Client: The target is acyl carrier protein from Phytoplasma mali: MIFQKIQEFIAEQLSIDKNNIKLESDLKEDLGIDSIDAVGLIIKIEEFFKLEVSDETLQKFKNVKDILEYIQQHVDNYDYLEKK

The starting nanobody is: EVQLVESGGGLVQAGGSLRLSCAASGFTVSDHLTGWYRQAPGKQRVVVASITSSDFIFYPDSVKGRFTISRDNAKNTVYLQMNSLKPEDTAVYYCAKPGEFDEEETHWGQGTQVTVSS

The predicted pose of the binder on its target:
């Protein structure tokens, strides 16, 4: 449940209502994520989904959809389609 | 209704090239993660290229440098350029769109056969 987990991690990091977090939410302008929050959020994502996010990649994320698609692209790519 | 239709498969000699096309309908290819997957006989279906709505591109090491994914947004079509083909690349190739929400299924094309002879 990738999107739901992203919502939970963002809500936990920022102490906000997860229902206000949409795919189109801008991380900085809509959610107010600063660089400390971004690092904390990415650590949660890396640990839970067992993937790596380089600093270069992190700087390119603009909205929640970017995070979702990155996880879908990299998490268990070879096994993703079998675990359905 | 989401539909994905692959074309461009065939028989090619090792070292050759093929270009696969995935014509999409029911969604806009530039707005979603899409990718190319392959399944060899008796093996699991595995990703060989994917591209996100923000143009993040992934290739596994087995094809990196030989395969290139791209899109033509005007035709709502995703491409896979396959160069330096090897017999190990022989498989049915599928285009797919993963679901965005927990209950959404991955949408698959019917596949196109690629056969690389030595």
């Amino acid at each position: 449940m990738i999107f739901q987990k992203i919502q939970e991690f963002i809500a936990e990091q920022l102490s906000i209502d997860k229902n206000n977090i949409k795919l189109e939410s801008d991380l900085k302008e809509d959610l107010g994520i600063d660089s400390i929050d971004a690092v904390g959020l990415i650590i949660k994502i890396e640990e839970f989904f067992k993937l790596e996010v380089s600093d270069e990649t992190l700087q390119k994320f603009k909205n929640v959809k970017d995070i979702l698609e990155y996880i879908q692209q990299h998490v268990d790519n070879y096994d993703y389609l079998e675990k359905k | 209704e989401v539909q994905l239709v692959e074309s461009g498969g065939g028989l090619v000699q090792a070292g050759g090239s093929l270009r696969l096309s995935c014509a999409a309908s029911g969604f806009t290819v530039s707005d979603h993660l899409t990718g190319w997957y392959r399944q060899a006989p008796g093996k699991q279906r595995v990703v060989v290229a994917s591209i996100t709505s923000s143009d993040f591109i992934f290739y596994p090491d087995s094809v990196k440098g030989r395969f290139t994914i791209s899109r033509d947004n005007a035709k709502n079509t995703v491409y896979l350029q396959m160069n330096s083909l090897k017999p190990e690349d022989t498989a049915v190739y599928y285009c797919a769109k993963p679901g965005e929400f927990d209950e959404e299924e991955t949408h698959w094309g019917q596949g196109t056969q690629v056969t690389v002879s030595s």

Consultant: All structures and outcomes here are computed predictions, with no experimental confirmation.

Client: Numbering each chain sequentially, how does predicted affinity change with the binder mutations L33G+F58L+D102S+E105R?

Consultant: L33 touches target E69 and Q72, F58 rests on target Q73 and H74, and D102 meets target M1; E105 has no steady partner. Predicted affinity falls sharply. The variant cannot be placed reliably, and no single mutation can be blamed.

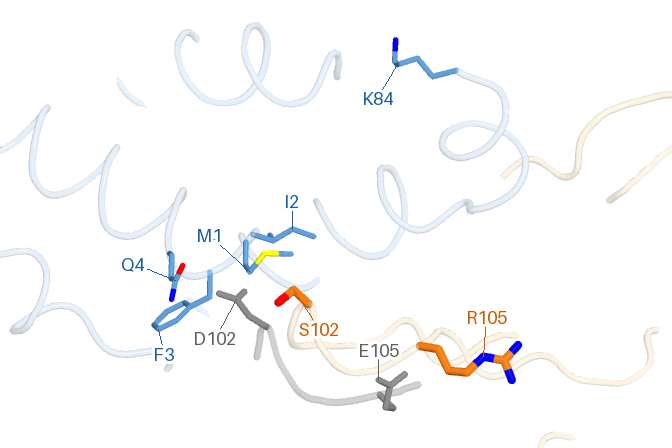
D102S and E105R near target M1, F3 and K84, with old side chains gray, new ones orange and target residues blue. Throughout, dashed lines are the polar contacts of just the one model drawn; the description keeps to bonds found in a majority of the models.

Client: How would you characterise L33F?

Consultant: L33, in CDR1, lies against target E69 and Q72, with a backbone hydrogen bond to E69. Unfavourable: predicted binding suffers. Phenylalanine keeps the E69 contacts but trades Q72 for Q73, so a rigid ring may fit this helix less comfortably.

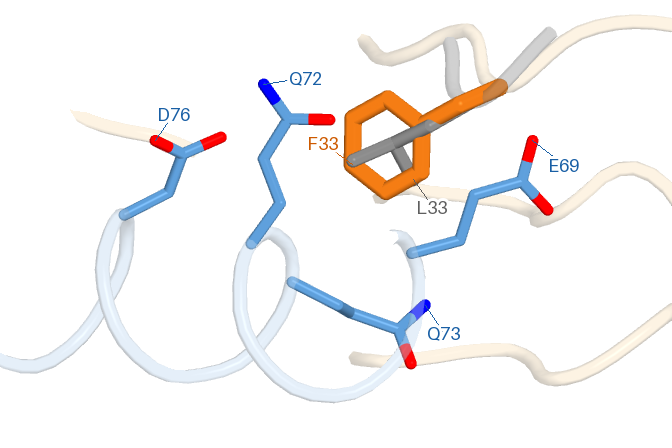
L33F beside target E69, Q72 and Q73.

Client: Would T106P make binding worse or better?

Consultant: T106, in CDR3, leans on target L81. Neither better nor worse, by prediction. Proline keeps that contact, suggesting the hydroxyl is dispensable here. The start remains the incumbent, our best design so far.

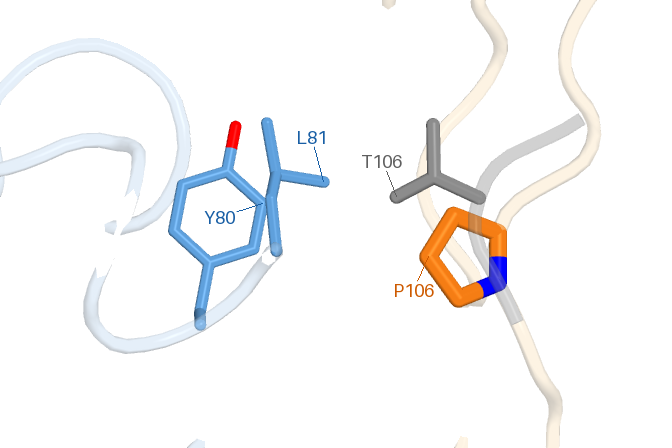
T106P beside target Y80 and L81.

Client: What is the net effect of D31Q+F58S+G99N+D102M?

Consultant: D31 and G99 make backbone hydrogen bonds to target K65 and Q72 respectively; F58 covers target Q73 and H74, and D102 touches target M1. A large net loss in predicted binding. No dependable pose emerges to show why.

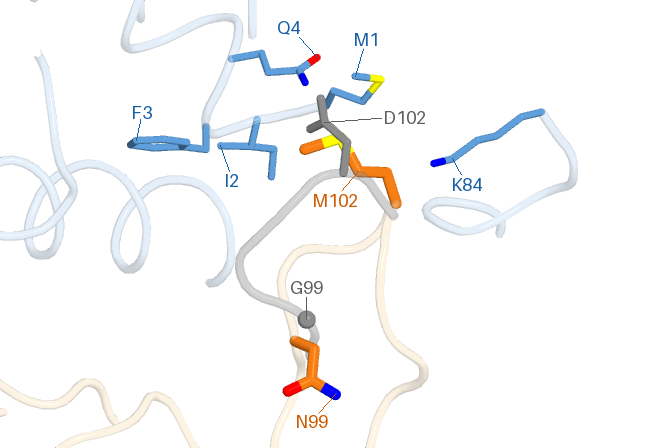
D102M and G99N with target M1, F3 and K84.

Client: What happens to predicted affinity with T52Y?

Consultant: T52, in CDR2, sits against target E69. Predicted affinity falls steeply, and the binding arrangement becomes uncertain. A plausible inference is that the space beside this helix suits a small side chain and cannot take tyrosine without disturbing the fit.

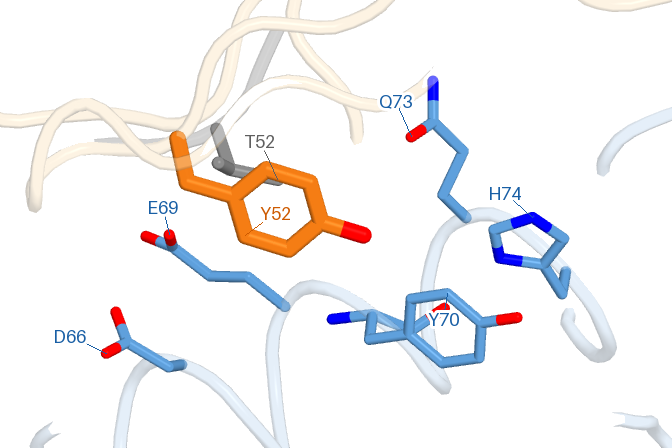
T52Y among target D66, E69, Y70 and Q73.

Client: How does D31G+S50L+T52K+D102Y affect binding?

Consultant: D31 and S50 hydrogen-bond to target K65 and Q73 respectively, while T52 touches target E69 and D102 target M1. Very unfavourable: modelled binding suffers badly, with no trustworthy pose. Enlarging two small CDR2 residues may crowd the helix, though this round cannot isolate that.

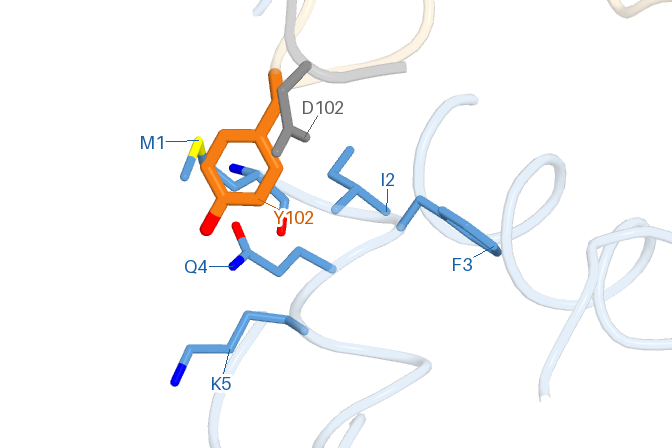
D102Y, laid onto the earlier design's pose, near target M1, I2 and F3.

Client: Would E100D be worse or better?

Consultant: E100, in CDR3, touches target L23 and forms a salt bridge with target K65, but sits near the like charge of target E69. Neither is expected, so the incumbent stays. The shorter aspartate loses L23 and the bridge while remaining near E69, which suggests those lost contacts contribute little.

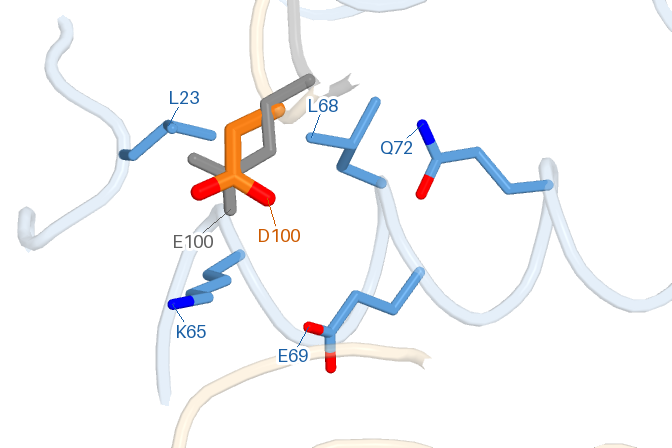
E100D with target L23, K65 and E69.

Client: What does S53W do on balance?

Consultant: S53, in CDR2, holds target E69 through backbone and side-chain hydrogen bonds. A net loss in computed binding. Tryptophan keeps the backbone bond, spreads over target N63, K65, D66 and E69, and hydrogen-bonds to D66. Apparently, covering more of this polar surface does not repay losing serine's side-chain bond.

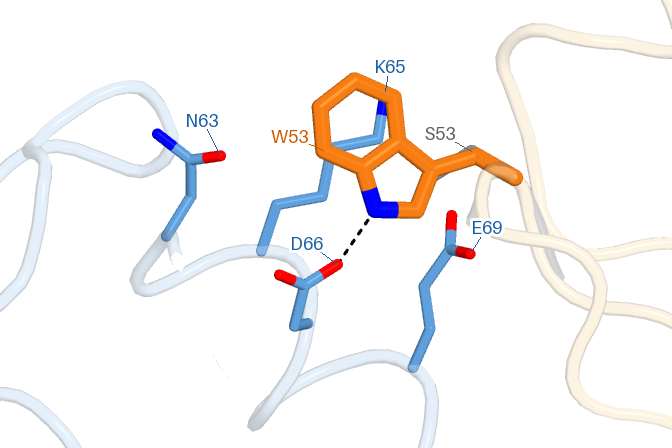
S53W against target N63, K65, D66 and E69.

Client: How does predicted affinity respond to S50L+S53T+F58Q+E105R?

Consultant: S50 hydrogen-bonds to target Q73 and S53 to target E69; F58 lies on target Q73 and H74, while E105 lacks a regular partner. Predicted affinity drops a long way, and no pose is convincing. Leucine cannot replace serine's hydroxyl bond, but that is only one possible cause.

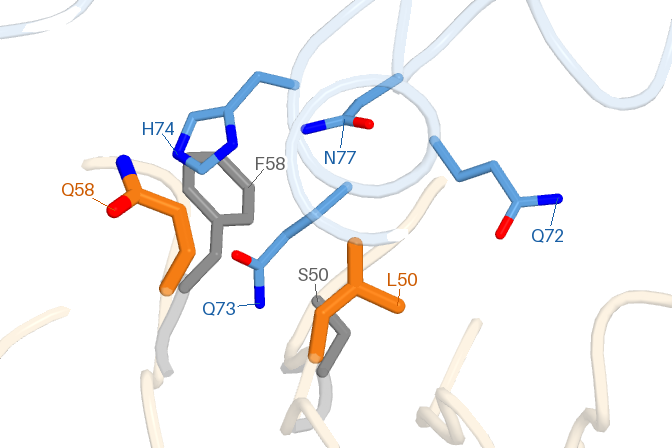
F58Q and S50L, laid onto the earlier design's pose, near target Q73, H74 and N77.

Client: How would you describe the effect of S53N+S54R+F101Y+D102V?

Consultant: S53 and S54 hydrogen-bond to target E69 and D66 respectively. F101 nestles against target F3 and L23, and D102 touches target M1. Unfavourable: predicted binding suffers.

N53 keeps the backbone bond to E69 but turns its side-chain bond to D66. R54 rests on D66 and bonds to the backbone of target K60. Y101 retains its partners, while V102 only grazes target M1 and Q4. Elsewhere, binder H32 gains a bond to target K65, and binder F56 loses target F61. Rearranging the serines' bonds may be costly, but no mutation is isolated.

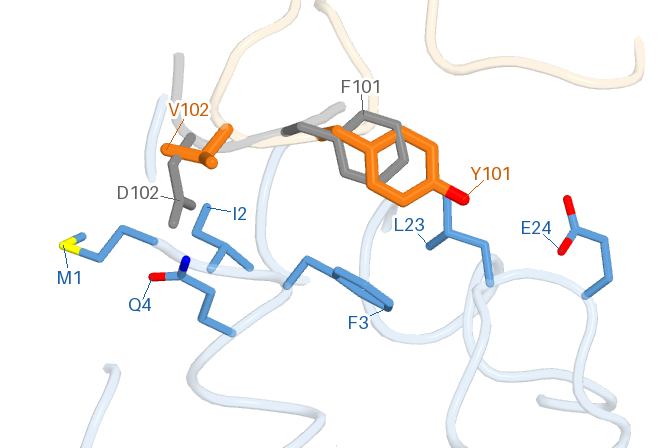
D102V and F101Y with target M1, F3, Q4 and L23.

Client: Would T52K+S54Q+F58N+E100F hurt or help?

Consultant: On the target, T52 touches E69, S54 bonds to D66, F58 covers Q73 and H74, and E100 reaches L23 and K65. Much worse, the prediction says. Without a settled pose, contacts cannot explain it, although this is another round that enlarges binder position 52.

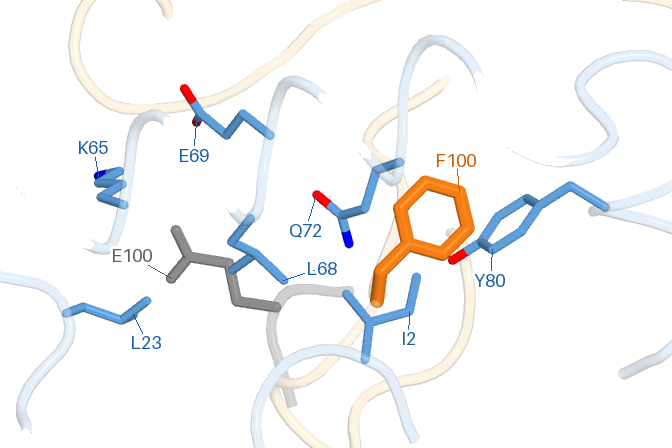
E100F, laid onto the earlier design's pose, near target L23, K65 and E69.

Client: What is the net effect of G99I?

Consultant: G99, in CDR3, makes a backbone hydrogen bond to target Q72. No net effect is predicted, so glycine stays. Isoleucine keeps that bond, adds a backbone bond to target Y78 and touches target D79. However, the pose shifts, breaking binder E100's bridge to target K65 and binder D102's contact with target M1. Gains and losses may cancel.

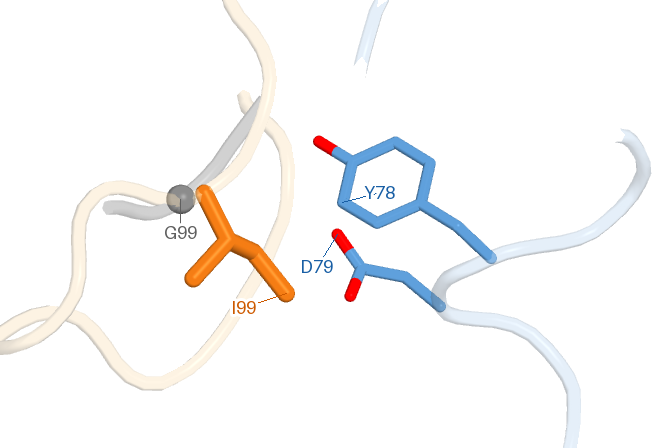
G99I beside target Y78 and D79.

Client: How does predicted affinity change with F58Y?

Consultant: F58, in CDR2, rests on target Q73 and H74. Predicted affinity rises, making this the new incumbent. Tyrosine has the same partners, and a salt bridge appears elsewhere, between binder R45 and target E82. The local contacts do not explain the gain.

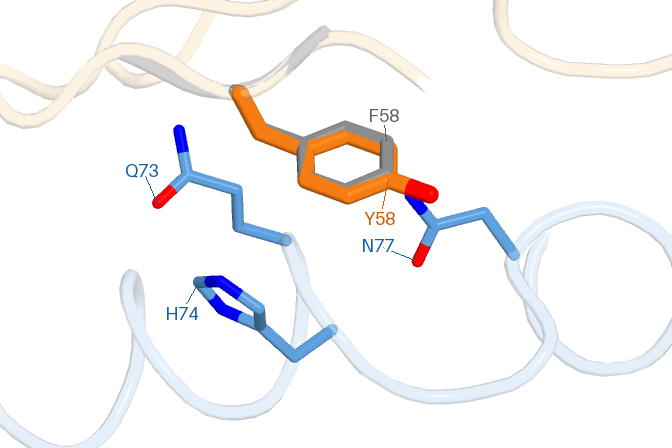
F58Y with target Q73, H74 and N77.

Client: How would you characterise adding H32Y+T34V+P98R+F101Y?

Consultant: In CDR1, H32 skims target K65 and E69, and T34 has no lasting contact. In CDR3, P98 touches target L81, and F101 lies against target F3 and L23. Favourable: predicted binding improves, and all four mutations carry forward.

R98 lies along target Q72 and forms a salt bridge with target D76. Y101 keeps its hydrophobic partners, Y32 just brushes E69, and V34 stays out of contact. Binder Y37 also gains a hydrogen bond to D76, binder L33 reaches target Q73, and binder E100 is no longer close to E69's like charge. Pairing arginine with an acid is an attractive explanation, but the credit belongs to the group.

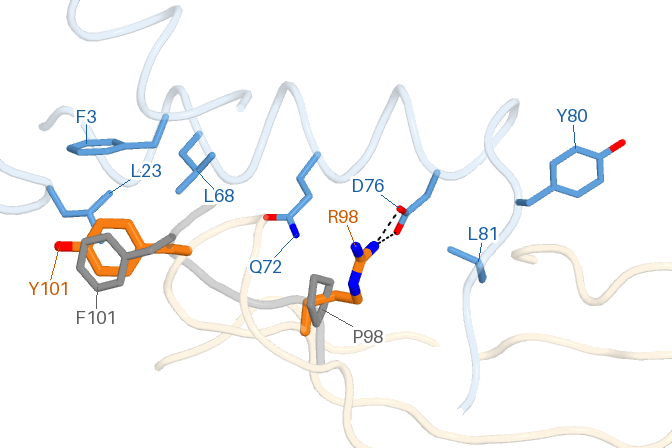
P98R and F101Y with target F3, L23, Q72 and D76.

Client: Would L33Y make this incumbent worse or better?

Consultant: L33 now touches target E69, Q72 and Q73, with its backbone bond to E69. Worse, by prediction. Tyrosine keeps those neighbours and hydrogen-bonds to target D76, but the backbone bond goes. Binder V46 gains target Y80, while binder Y58 loses target H74. As with phenylalanine, the ring may be too bulky here.

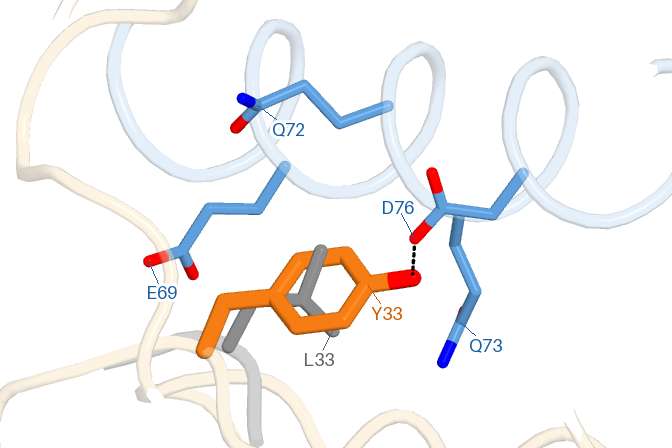
L33Y beside target E69, Q72, Q73 and D76.

Client: What does Y58L do overall?

Consultant: Y58 sits on target Q73 and H74. A net gain in predicted binding, so leucine joins the incumbent. It keeps both partners and adds target N77, although binder L33 loses its backbone bond to target E69 and binder W108 leaves target L81. A branched side chain may follow this surface better than a flat ring. Leucine also appears here in the first round, so a losing combination does not condemn each member.

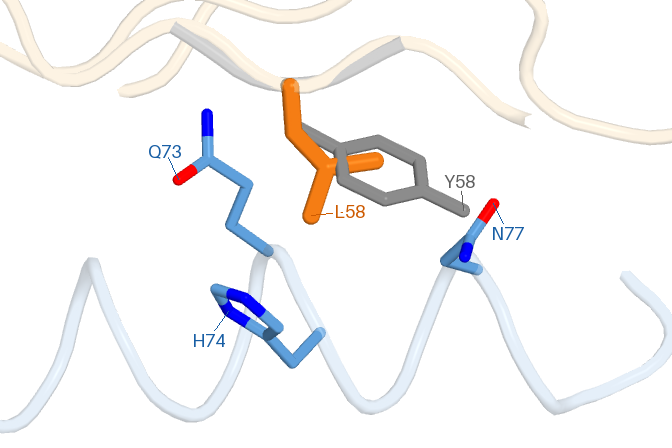
Y58L against target Q73, H74 and N77.

Client: What happens to predicted affinity with T106Q?

Consultant: In this incumbent, T106 has no consistent target contact. Predicted affinity falls sharply. Glutamine has no partner either, but binder D102 loses its bond to target F3's backbone and its contact with target L68. Binder R98 gains packing against target D76 and binder E100 bridges to target K65, evidently without compensating. The effect may be indirect, through the shape of CDR3.

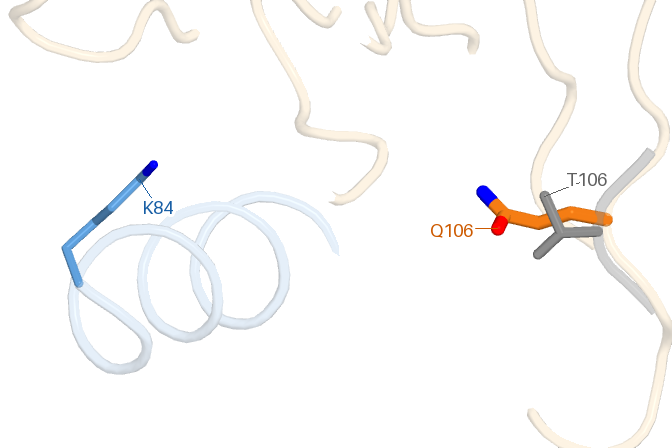
T106Q with target K84.

Client: How does T52Y+E100D+Y101R+E105L affect binding?

Consultant: T52 touches target E69, E100 meets target L23, and Y101 covers target F3 and L23; E105 has no stable partner. Strongly unfavourable: computed binding suffers greatly.

In a shifted pose, Y52 touches target E69 and Y70 and bonds to target Q73, while binder S50 loses its backbone bond to Q73. D100 bridges to target K65 but lies near E69's like charge. R101 leaves the hydrophobic patch and scarcely reaches target Q72, and L105 stays unengaged. Crowding at 52 and losing the ring at 101 are both plausible causes.

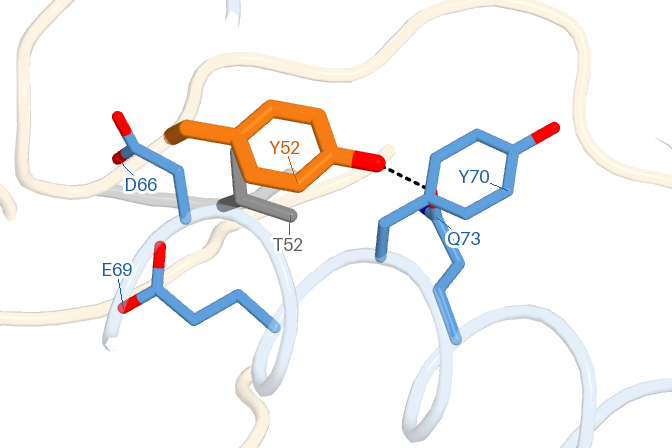
T52Y with target D66, E69, Y70 and Q73.

Client: Would Y32F be worse or better?

Consultant: Y32 makes only glancing contact with target E69. Neither better nor worse in the prediction, so the incumbent stands. Phenylalanine brushes E69 just as lightly, suggesting the hydroxyl adds little.

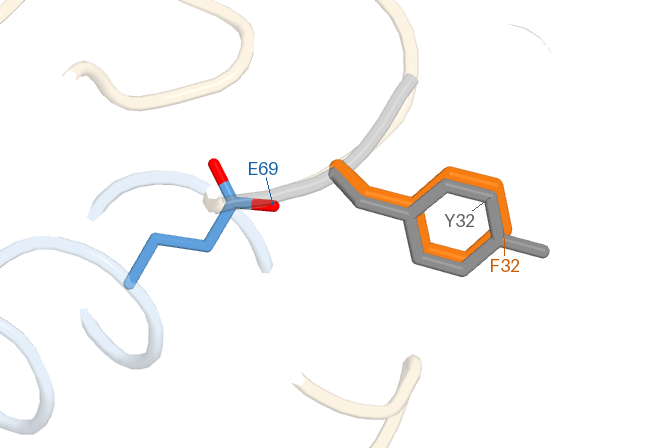
Y32F near target E69.

Client: Which design comes out best, and what does this target want?

Consultant: The best carries H32Y+T34V+F58L+P98R+F101Y. It is predicted to bind far better than the start, with a confidently modelled interface: EVQLVESGGGLVQAGGSLRLSCAASGFTVSDYLVGWYRQAPGKQRVVVASITSSDFILYPDSVKGRFTISRDNAKNTVYLQMNSLKPEDTAVYYCAKRGEYDEEETHWGQGTQVTVSS

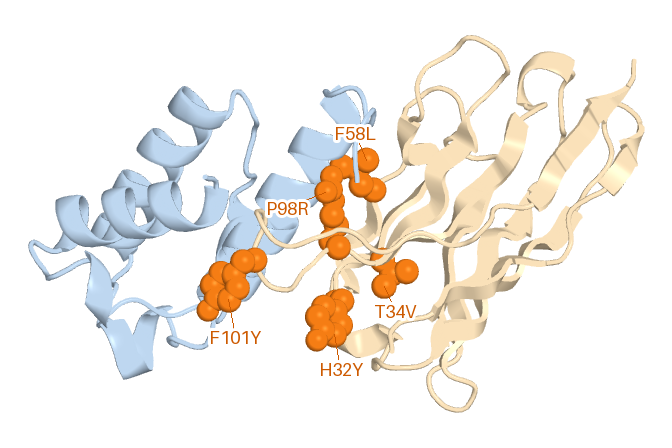
The whole final complex, target pale blue and binder pale orange, with side chains that differ from the start as orange spheres.

Consultant: The predictions favour small polar residues at binder positions 50, 52, 53 and 54, against the target helix bearing D66, E69 and Q73. Beside them, binder F56 covers target K60, F61 and Y70, though no round tests it. Leucine is preferred over the rings tried at binder 33 and 58.

In CDR3, they favour an aromatic residue at 101 against target F3 and L23, and arginine at 98 facing target D76, although both lessons come from combined mutations. Binder D102, which bonds to the backbone of target M1, I2 and F3, looks worth keeping. So do framework Y37 and R45, which meet target L81.

The predictions argue against large rings at binder 33, 52 and 53, and against glutamine at 106, even though that position lacks a steady target contact in the best design.